# Fitting a nanobody around a glutamine on a Rap1a domain protein

A helical glutamine sits among the hydrophobic side chains of this site, and three residues of the starting nanobody touch it at once. It belongs to our target, a Rap1a immunity protein domain-containing protein from Gammaproteobacteria. All structures and binding effects here are computed from modelled interfaces, not measured.

Target sequence: MKYFMLLATLLASFGAQALSKQNTQEFYEQMSKHSLCAAAATYTNNDSASNEITNYMYEKLDFYANGEYLSNTKRGFMVGYSVGMSQAVFGQLYKQQGEPKGIAIKDFAKMAWGKMCTNLEL

Starting nanobody: QVQLVESGGGSVQAGGSLRLSCAASGYTDSIFAIGWFRQAPGKEREGVAALGMLAGTTYYADSVKGRFTVSLDNAKNTVYLQMNSLKPEDTALYYCAATDRVILNILRPENYGYWGQGTQVTVSA

Predicted structure:
């Protein structure tokens, strides 16, 4: 009985952490186009577009909470994680698709914007 | 919504060629990548070739490099798979798939959300 109660408490704790990590990952995956476009806007010094995209992402956070309370710190983390991951992903996409063709990274960002971002839902 | 329709499958002798077509319709402006996947009986679905839409970069599984070519006709919203020097090991049900999410592992089937019905390719010895 003692070990069962302790084990159940530990499992509930890990379950809550797993749900919180899953929500952040799910948000990133569903916002991956928005996050790529924010990265592309950054590489072309378009702060207005980058800010508009990240504000949209903040507005969408509650759709991915799955019952979790989202403090301001958690909301900042979820958006910041998504943007940071997308900047790393943008760099890898550039190395895979742009750099071998001799395309400069700013020009690759303009191409990505034109192909993926002009009809972005905001 | 993206809808994908494959065609061009059939039977051919080893060493022969086939060209598969994948016609895409719906919200095709949102496609990040489109690819060809195959599944032989008793095997897992595997990536064959793919096209990244940002710069038109092509990707190939090692087993088909030099024999298969993926290409795009933008005017027809159609992706082709030219398969040359076919081997009996290429016998499979071939699928066209598309994703509207940003992915790095472009030949992984689990990264794709839109699938065609498949077209059979049979290569006899």
């Amino acid at each position: 009985m003692k070990y069962f109660m302790l084990l159940a408490t530990l499992l509930a704790s890990f379950g809550a952490q797993a749900l919180s990590k899953q929500n952040t990952q799910e948000f990133y995956e569903q916002m991956s186009k928005h996050s790529l476009c924010a990265a592309a806007a950054t590489y072309t010094n378009n702060d207005s577009a980058s800010n508009e995209i990240t504000n949209y992402m903040y507005e969408k956070l509650d759709f991915y909470a799955n019952g979790e309370y989202l403090s301001n710190t958690k909301r900042g983390f979820m958006v910041g994680y998504s943007v940071g991951m997308s900047q790393a992903v943008f760099g890898q996409l550039y190395k895979q698709q742009g750099e071998p063709k001799g395309i400069a990274i700013k020009d690759f960002a303009k191409m990505a914007w034109g192909k993926m971002c002009t009809n972005l839902e905001l | 919504q993206v809808q994908l329709v494959e065609s061009g499958g059939g039977s051919v002798q080893a060493g022969g060629s086939l060209r598969l077509s994948c016609a895409a319709s719906g919200y095709t402006d949102s496609i990040f990548a489109i690819g060809w996947f195959r599944q032989a009986p008793g095997k897992e679905r595997e990536g064959v070739a793919a096209l990244g839409m940002l710069a038109g970069t092509t990707y190939y599984a090692d087993s088909v490099k030099g024999r298969f070519t993926v290409s795009l006709d933008n005017a027809k919203n159609t992706v082709y798979l030219q398969m040359n020097s076919l081997k009996p090991e290429d016998t499979a049900l071939y699928y066209c798939a598309a994703t509207d999410r940003v992915i790095l592992n472009i030949l992984r089937p689990e990264n794709y959300g839109y699938w065609g019905q498949g077209t059979q390719v049979t290569v006899s010895a």

Numbering runs sequentially along each chain, with no antibody scheme. The glutamine is target Q97, met by the binder's CDR2 residues A55, T57 and Y59. Binder F32 in CDR1 and L54 in CDR2 cover a hydrophobic patch, while V102 and L104 in CDR3 rest against target helices. Each mutant is built on the best design so far, the baseline, and compared with it.

## F32M+L54H

What happens with methionine in CDR1 and histidine in CDR2? The mutant underperforms in silico. In the baseline, binder F32 lies against target L93 and M116, and binder L54 against target F108, A112 and M116. Polar histidine may suit that greasy patch poorly, but the mutant has no reliable pose to check.

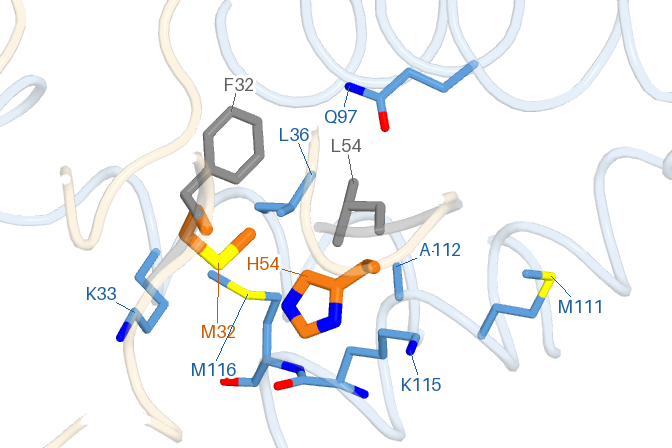
F32M+L54H is laid onto the baseline pose, with old side chains gray, new ones orange, and target residues such as A112 and M116 blue. In every panel, a dashed line is a polar contact in that particular model; the text goes by what most predictions agree on, which may be fewer bonds.

## A55K+Y59L

How do lysine and leucine fare in CDR2? Together they underperform in silico. Binder A55 touches target Q97 and makes a backbone hydrogen bond to target K101, while binder Y59 hydrogen-bonds to Q97. The new geometry is uncertain, but leucine lacks tyrosine's hydroxyl, and lysine might be repelled by K101.

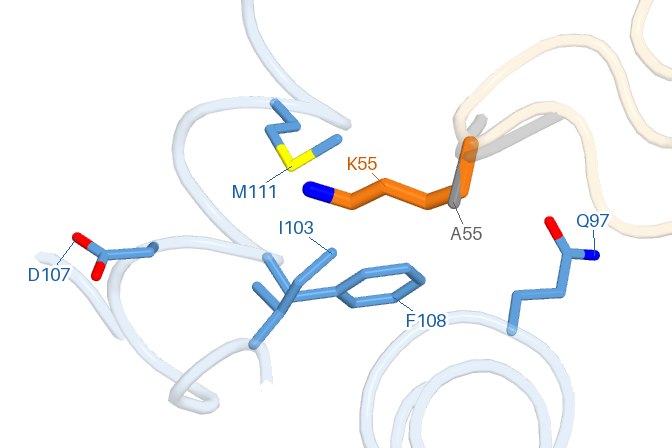
A55K is overlaid on the baseline pose near target Q97, D107 and F108.

## T57L+V102N

What if a polar CDR2 position turns hydrophobic and a CDR3 position does the reverse? This exchange underperforms in silico. Binder T57 hydrogen-bonds to the backbone of target Q97, and binder V102 nestles against target S32 and L36. Losing either the hydroxyl or the compact nonpolar surface could be costly, though the mutant cannot be placed reliably.

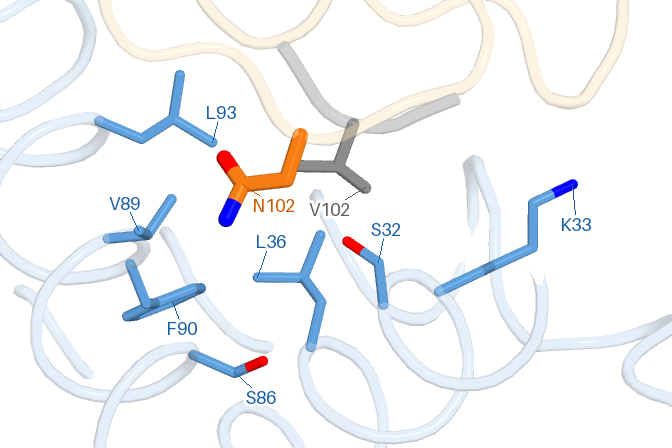
V102N appears among target S32, L36, V89 and L93.

## S30R+G52N

Can two small residues grow? The bulkier mutant underperforms in silico. Binder S30 in CDR1 only grazes target K33, as binder G52 in CDR2 does target Q97. Arginine could repel the lysine and asparagine could crowd the glutamine, but without a dependable structure both ideas are guesses.

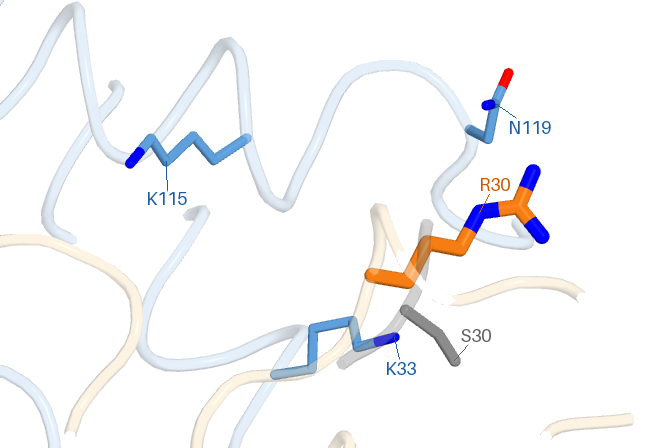
S30R is shown with target K33, K115 and N119.

## D100E+R101L

What comes of lengthening an acid and removing a positive charge in CDR3? Performance in silico is about level, and the baseline stays. Binder D100 brushes target K33, whereas E100 finds no lasting partner. Binder R101 skims target E29 and S32, whereas L101 leans on target M1. Binder A55 also gains contact with target F108, yet the added packing brings no clear predicted benefit.

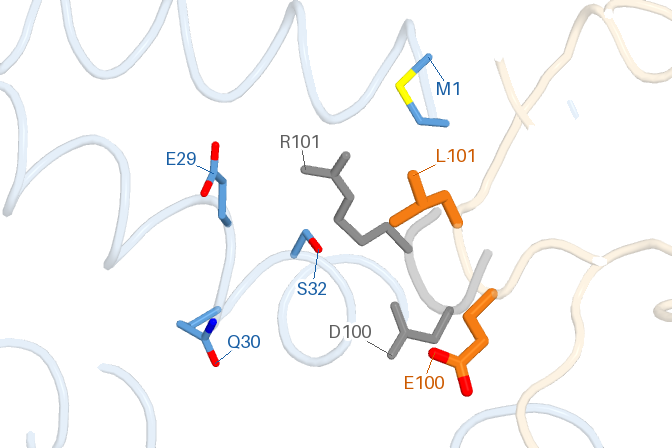
D100E+R101L is drawn with target M1, E29, Q30 and S32.

## F32Y+T57N

How about a hydroxyl on the CDR1 ring and an amide in CDR2? The pair underperforms in silico, and its placement is unresolved. Tyrosine brings a polar group to where binder F32 meets target L93 and M116. Asparagine, though polar, may not reproduce the bond from binder T57 to the backbone of target Q97.

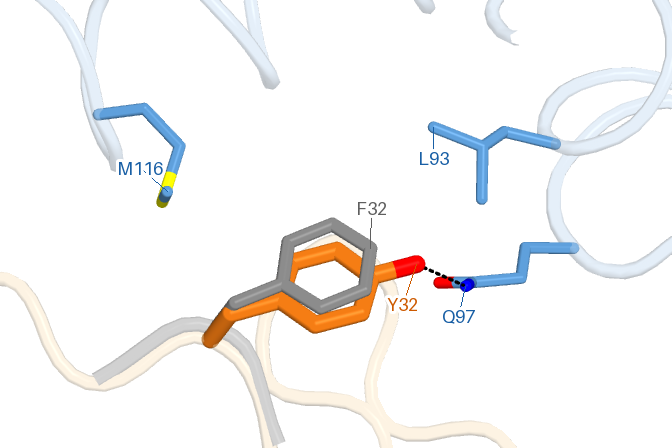
F32Y is shown beside target L93, Q97 and M116.

## F32W+L54Y

Do larger aromatics suit these CDR1 and CDR2 positions? In silico, they underperform. Binder F32 and L54 already share target M116, so enlarging both may overfill the patch between target L93 and F108. No trustworthy pose emerges to confirm this.

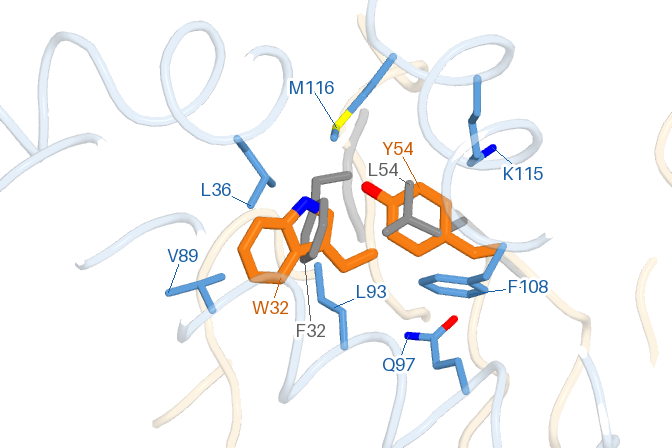
F32W+L54Y appears with target L93, F108 and M116.

## L54Y+T57A

And the same tyrosine paired with an alanine in CDR2? This mutant also underperforms in silico, with its contacts uncertain. Alanine removes the hydroxyl that binder T57 offers target Q97. Both L54Y mutants fall short, suggesting a poor fit against target F108 and A112, but neither isolates that change.

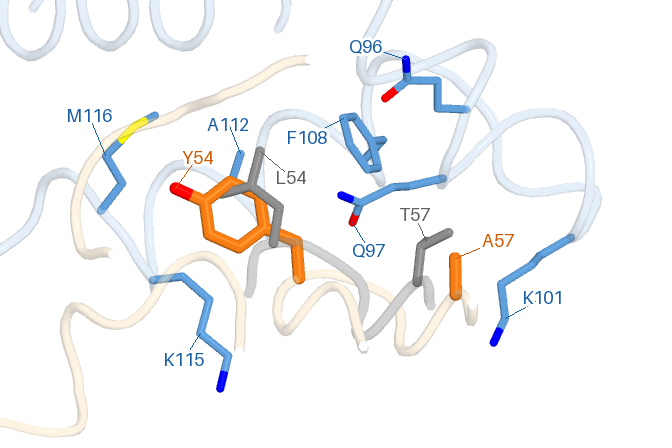
L54Y+T57A is pictured with target Q97, F108, A112 and M116.

## G52S+I106P

What do serine in CDR2 and proline in CDR3 bring? The mutant outperforms in silico and becomes the baseline. Where glycine hardly reaches target Q97, binder S52 hydrogen-bonds to it. Binder L54 now touches Q97 too, and binder Y59 adds a hydrogen bond to target Q96.

A short hydroxyl side chain plausibly satisfies the glutamine's amide without crowding it. Binder position 106 has no steady target contact before or after, but proline could contribute by stiffening the loop.

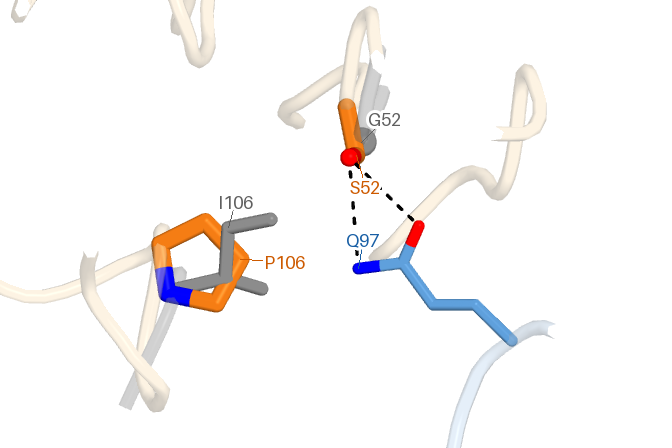
G52S+I106P is shown with target Q97.

## Y27F+S52N

What if CDR1 loses a hydroxyl and the new serine becomes asparagine? The result underperforms in silico by a wide margin. Binder Y27 has no stable target contact, so suspicion falls on disturbing the bond from binder S52 to target Q97. Asparagine may be too large here, though the pose is too uncertain to tell.

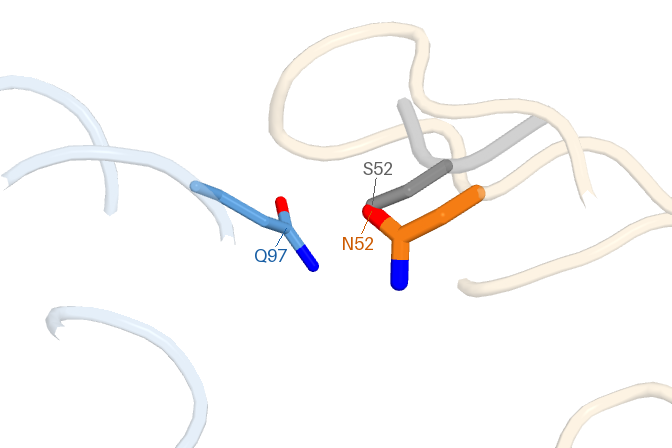
S52N is drawn beside target Q97.

## S30A+S52R

Can alanine and arginine stand in for two serines? They underperform heavily in silico, leaving no credible pose. In this baseline, binder S30 bonds to target K33 through backbone, which alanine could in principle preserve. The likelier problem is fitting a long arginine where binder S52 meets target Q97.

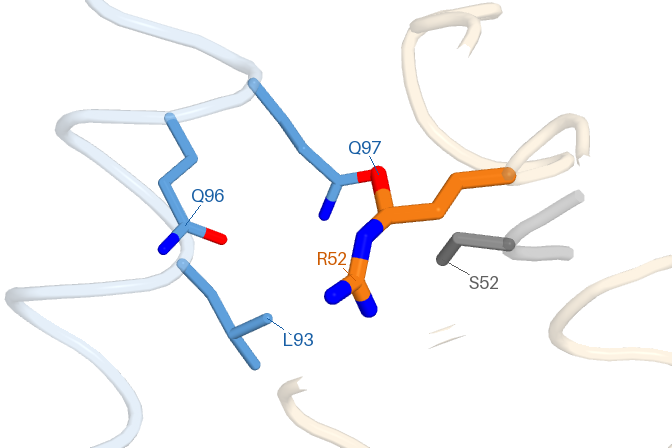
S52R appears with target L93, Q96 and Q97.

## D29S+M53F

How does removing a CDR1 charge combine with adding a CDR2 ring? The combination outperforms in silico, and both changes carry forward. Binder D29 lightly touches target K115 and N119, while S29 just reaches target K33. Binder position 53 grazes target K115 as either residue. These faint contacts do not explain the gain.

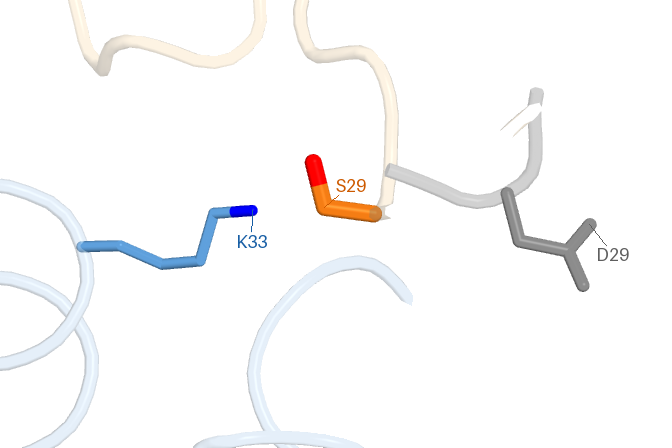
D29S is shown near target K33, with the old binder laid onto the new pose.

## S52A+L54I

What follows from trimming serine to alanine and swapping leucine for its isomer? This mutant outperforms in silico and takes over as the baseline. Binder I54 keeps target F108 and A112 as partners and trades Q97 and K115 for M111 and M116, a more hydrophobic set.

Around target Q97, binder A52 loses the serine's hydrogen bond and A55 loses its packing, while T57 regains its bond to the backbone. A better fit for isoleucine may outweigh the losses, although the two changes cannot be separated.

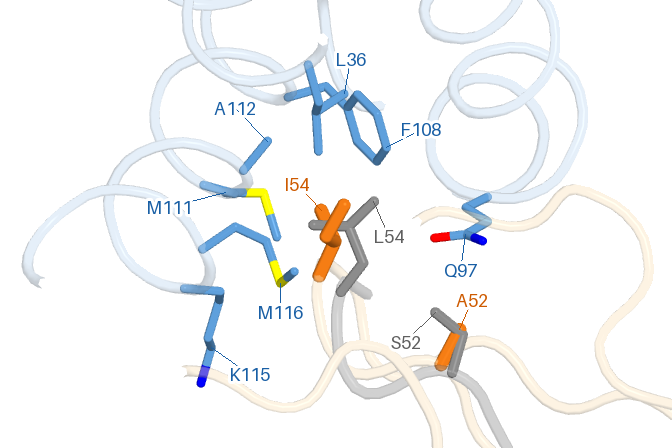
S52A+L54I is drawn with target Q97, F108, M111, A112 and M116.

## A52S+N105P

What if serine returns, alongside a second CDR3 proline? The pair outperforms in silico, and both changes join the baseline. Binder S52 again hydrogen-bonds to target Q97, which alanine only brushes. Binder position 105 makes no steady target contact either way, so any effect of proline is probably on loop shape.

Elsewhere, binder I54, A55 and I103 gain packing against target K115, Q97 and Y28, respectively. In exchange, binder S30 loses its bond to target K33 and its packing against M116, and binder T57 loses its bond to the Q97 backbone.

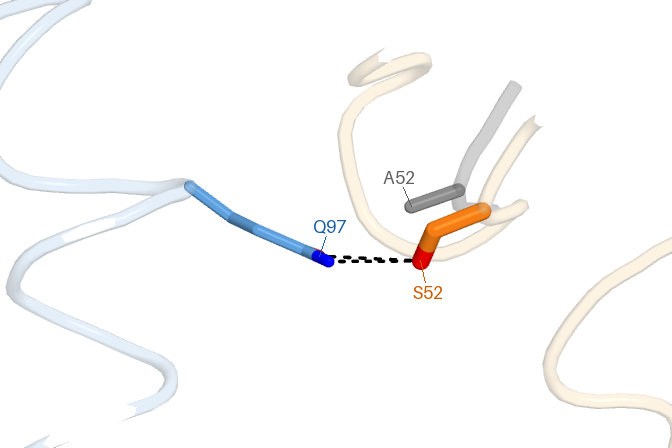
A52S is pictured next to target Q97.

## S30A+S52V

How do alanine and valine compare with the serines in CDR1 and CDR2? They underperform sharply in silico. Binder A30 still grazes target K33 and M116, but V52 has no steady hold on target Q97. Binder I54, V102 and L104 lose packing against target K115, L93 and Q96, respectively, although binder R101 gains a salt bridge to target E29. Valine's branched bulk may push the interface out of register.

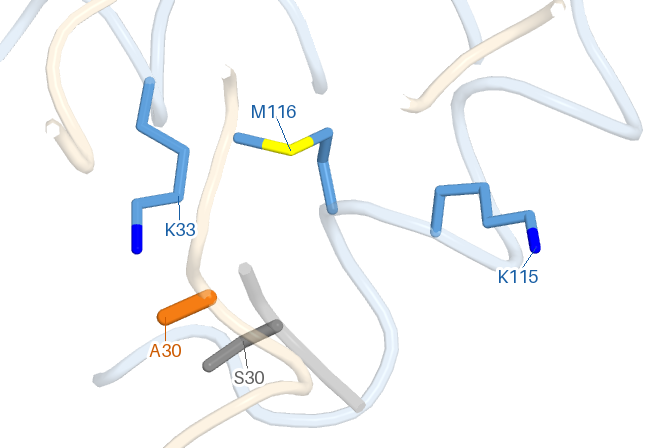
S30A is shown with target K33, K115 and M116.

## Y27W+S29N

What about two larger side chains in CDR1? The mutant roughly ties in silico, so the baseline stands. Neither aromatic at binder position 27 holds a target contact, and N29 loses the hydrogen bond that S29 makes to target N119 in this baseline. That bond seems to matter little.

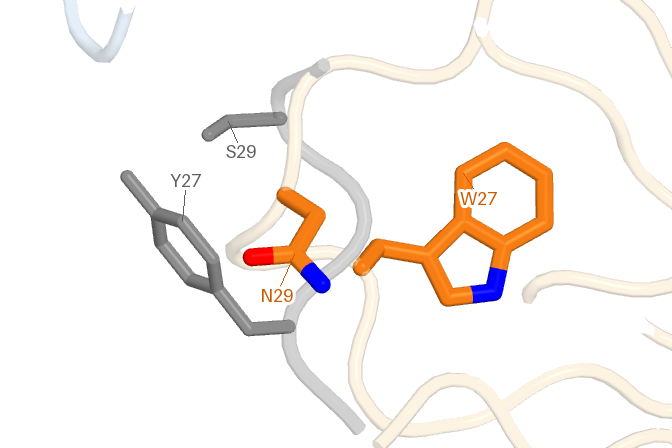
Y27W+S29N is shown with the old binder laid onto the new pose and no target residue close enough to draw.

## The final design: D29S+G52S+M53F+L54I+N105P+I106P

The best design is the baseline reached with A52S+N105P. It far outperforms the starting nanobody in silico, and its interface is predicted with confidence.

Final sequence: QVQLVESGGGSVQAGGSLRLSCAASGYTSSIFAIGWFRQAPGKEREGVAALSFIAGTTYYADSVKGRFTVSLDNAKNTVYLQMNSLKPEDTALYYCAATDRVILPPLRPENYGYWGQGTQVTVSA

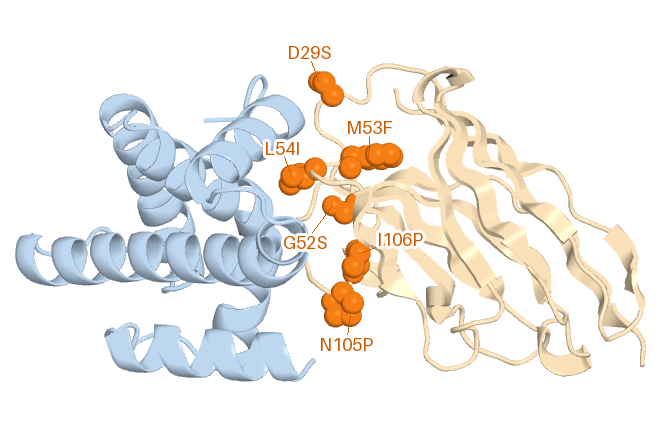
The whole final complex shows the target in pale blue and the binder in pale orange, with side chains changed from the start as orange spheres.

## What this target wants

The predictions favor a close-fitting CDR2 around target Q97, with binder S52 and Y59 supplying hydrogen bonds and A55 and T57 supplying packing. Small size at position 52 looks especially important: serine and alanine both appear in improved designs, while every mutant with asparagine, arginine or valine there underperforms.

For the target patch of L93, F108, A112 and M116, the models prefer phenylalanine at binder position 32 and a branched aliphatic residue such as isoleucine at 54. In CDR3, nonpolar V102, I103 and L104 cover helical target residues including L36, Y28 and L93, and binder D100 forms a salt bridge with target K33. Prolines at binder positions 105 and 106 accompany gains without steady target contact.

Because the changes come in pairs, these preferences are inferences. For predicted binding, avoid bulk at binder position 52, larger or more polar rings at 32 and 54, and changes that strip the hydroxyls from 57 and 59.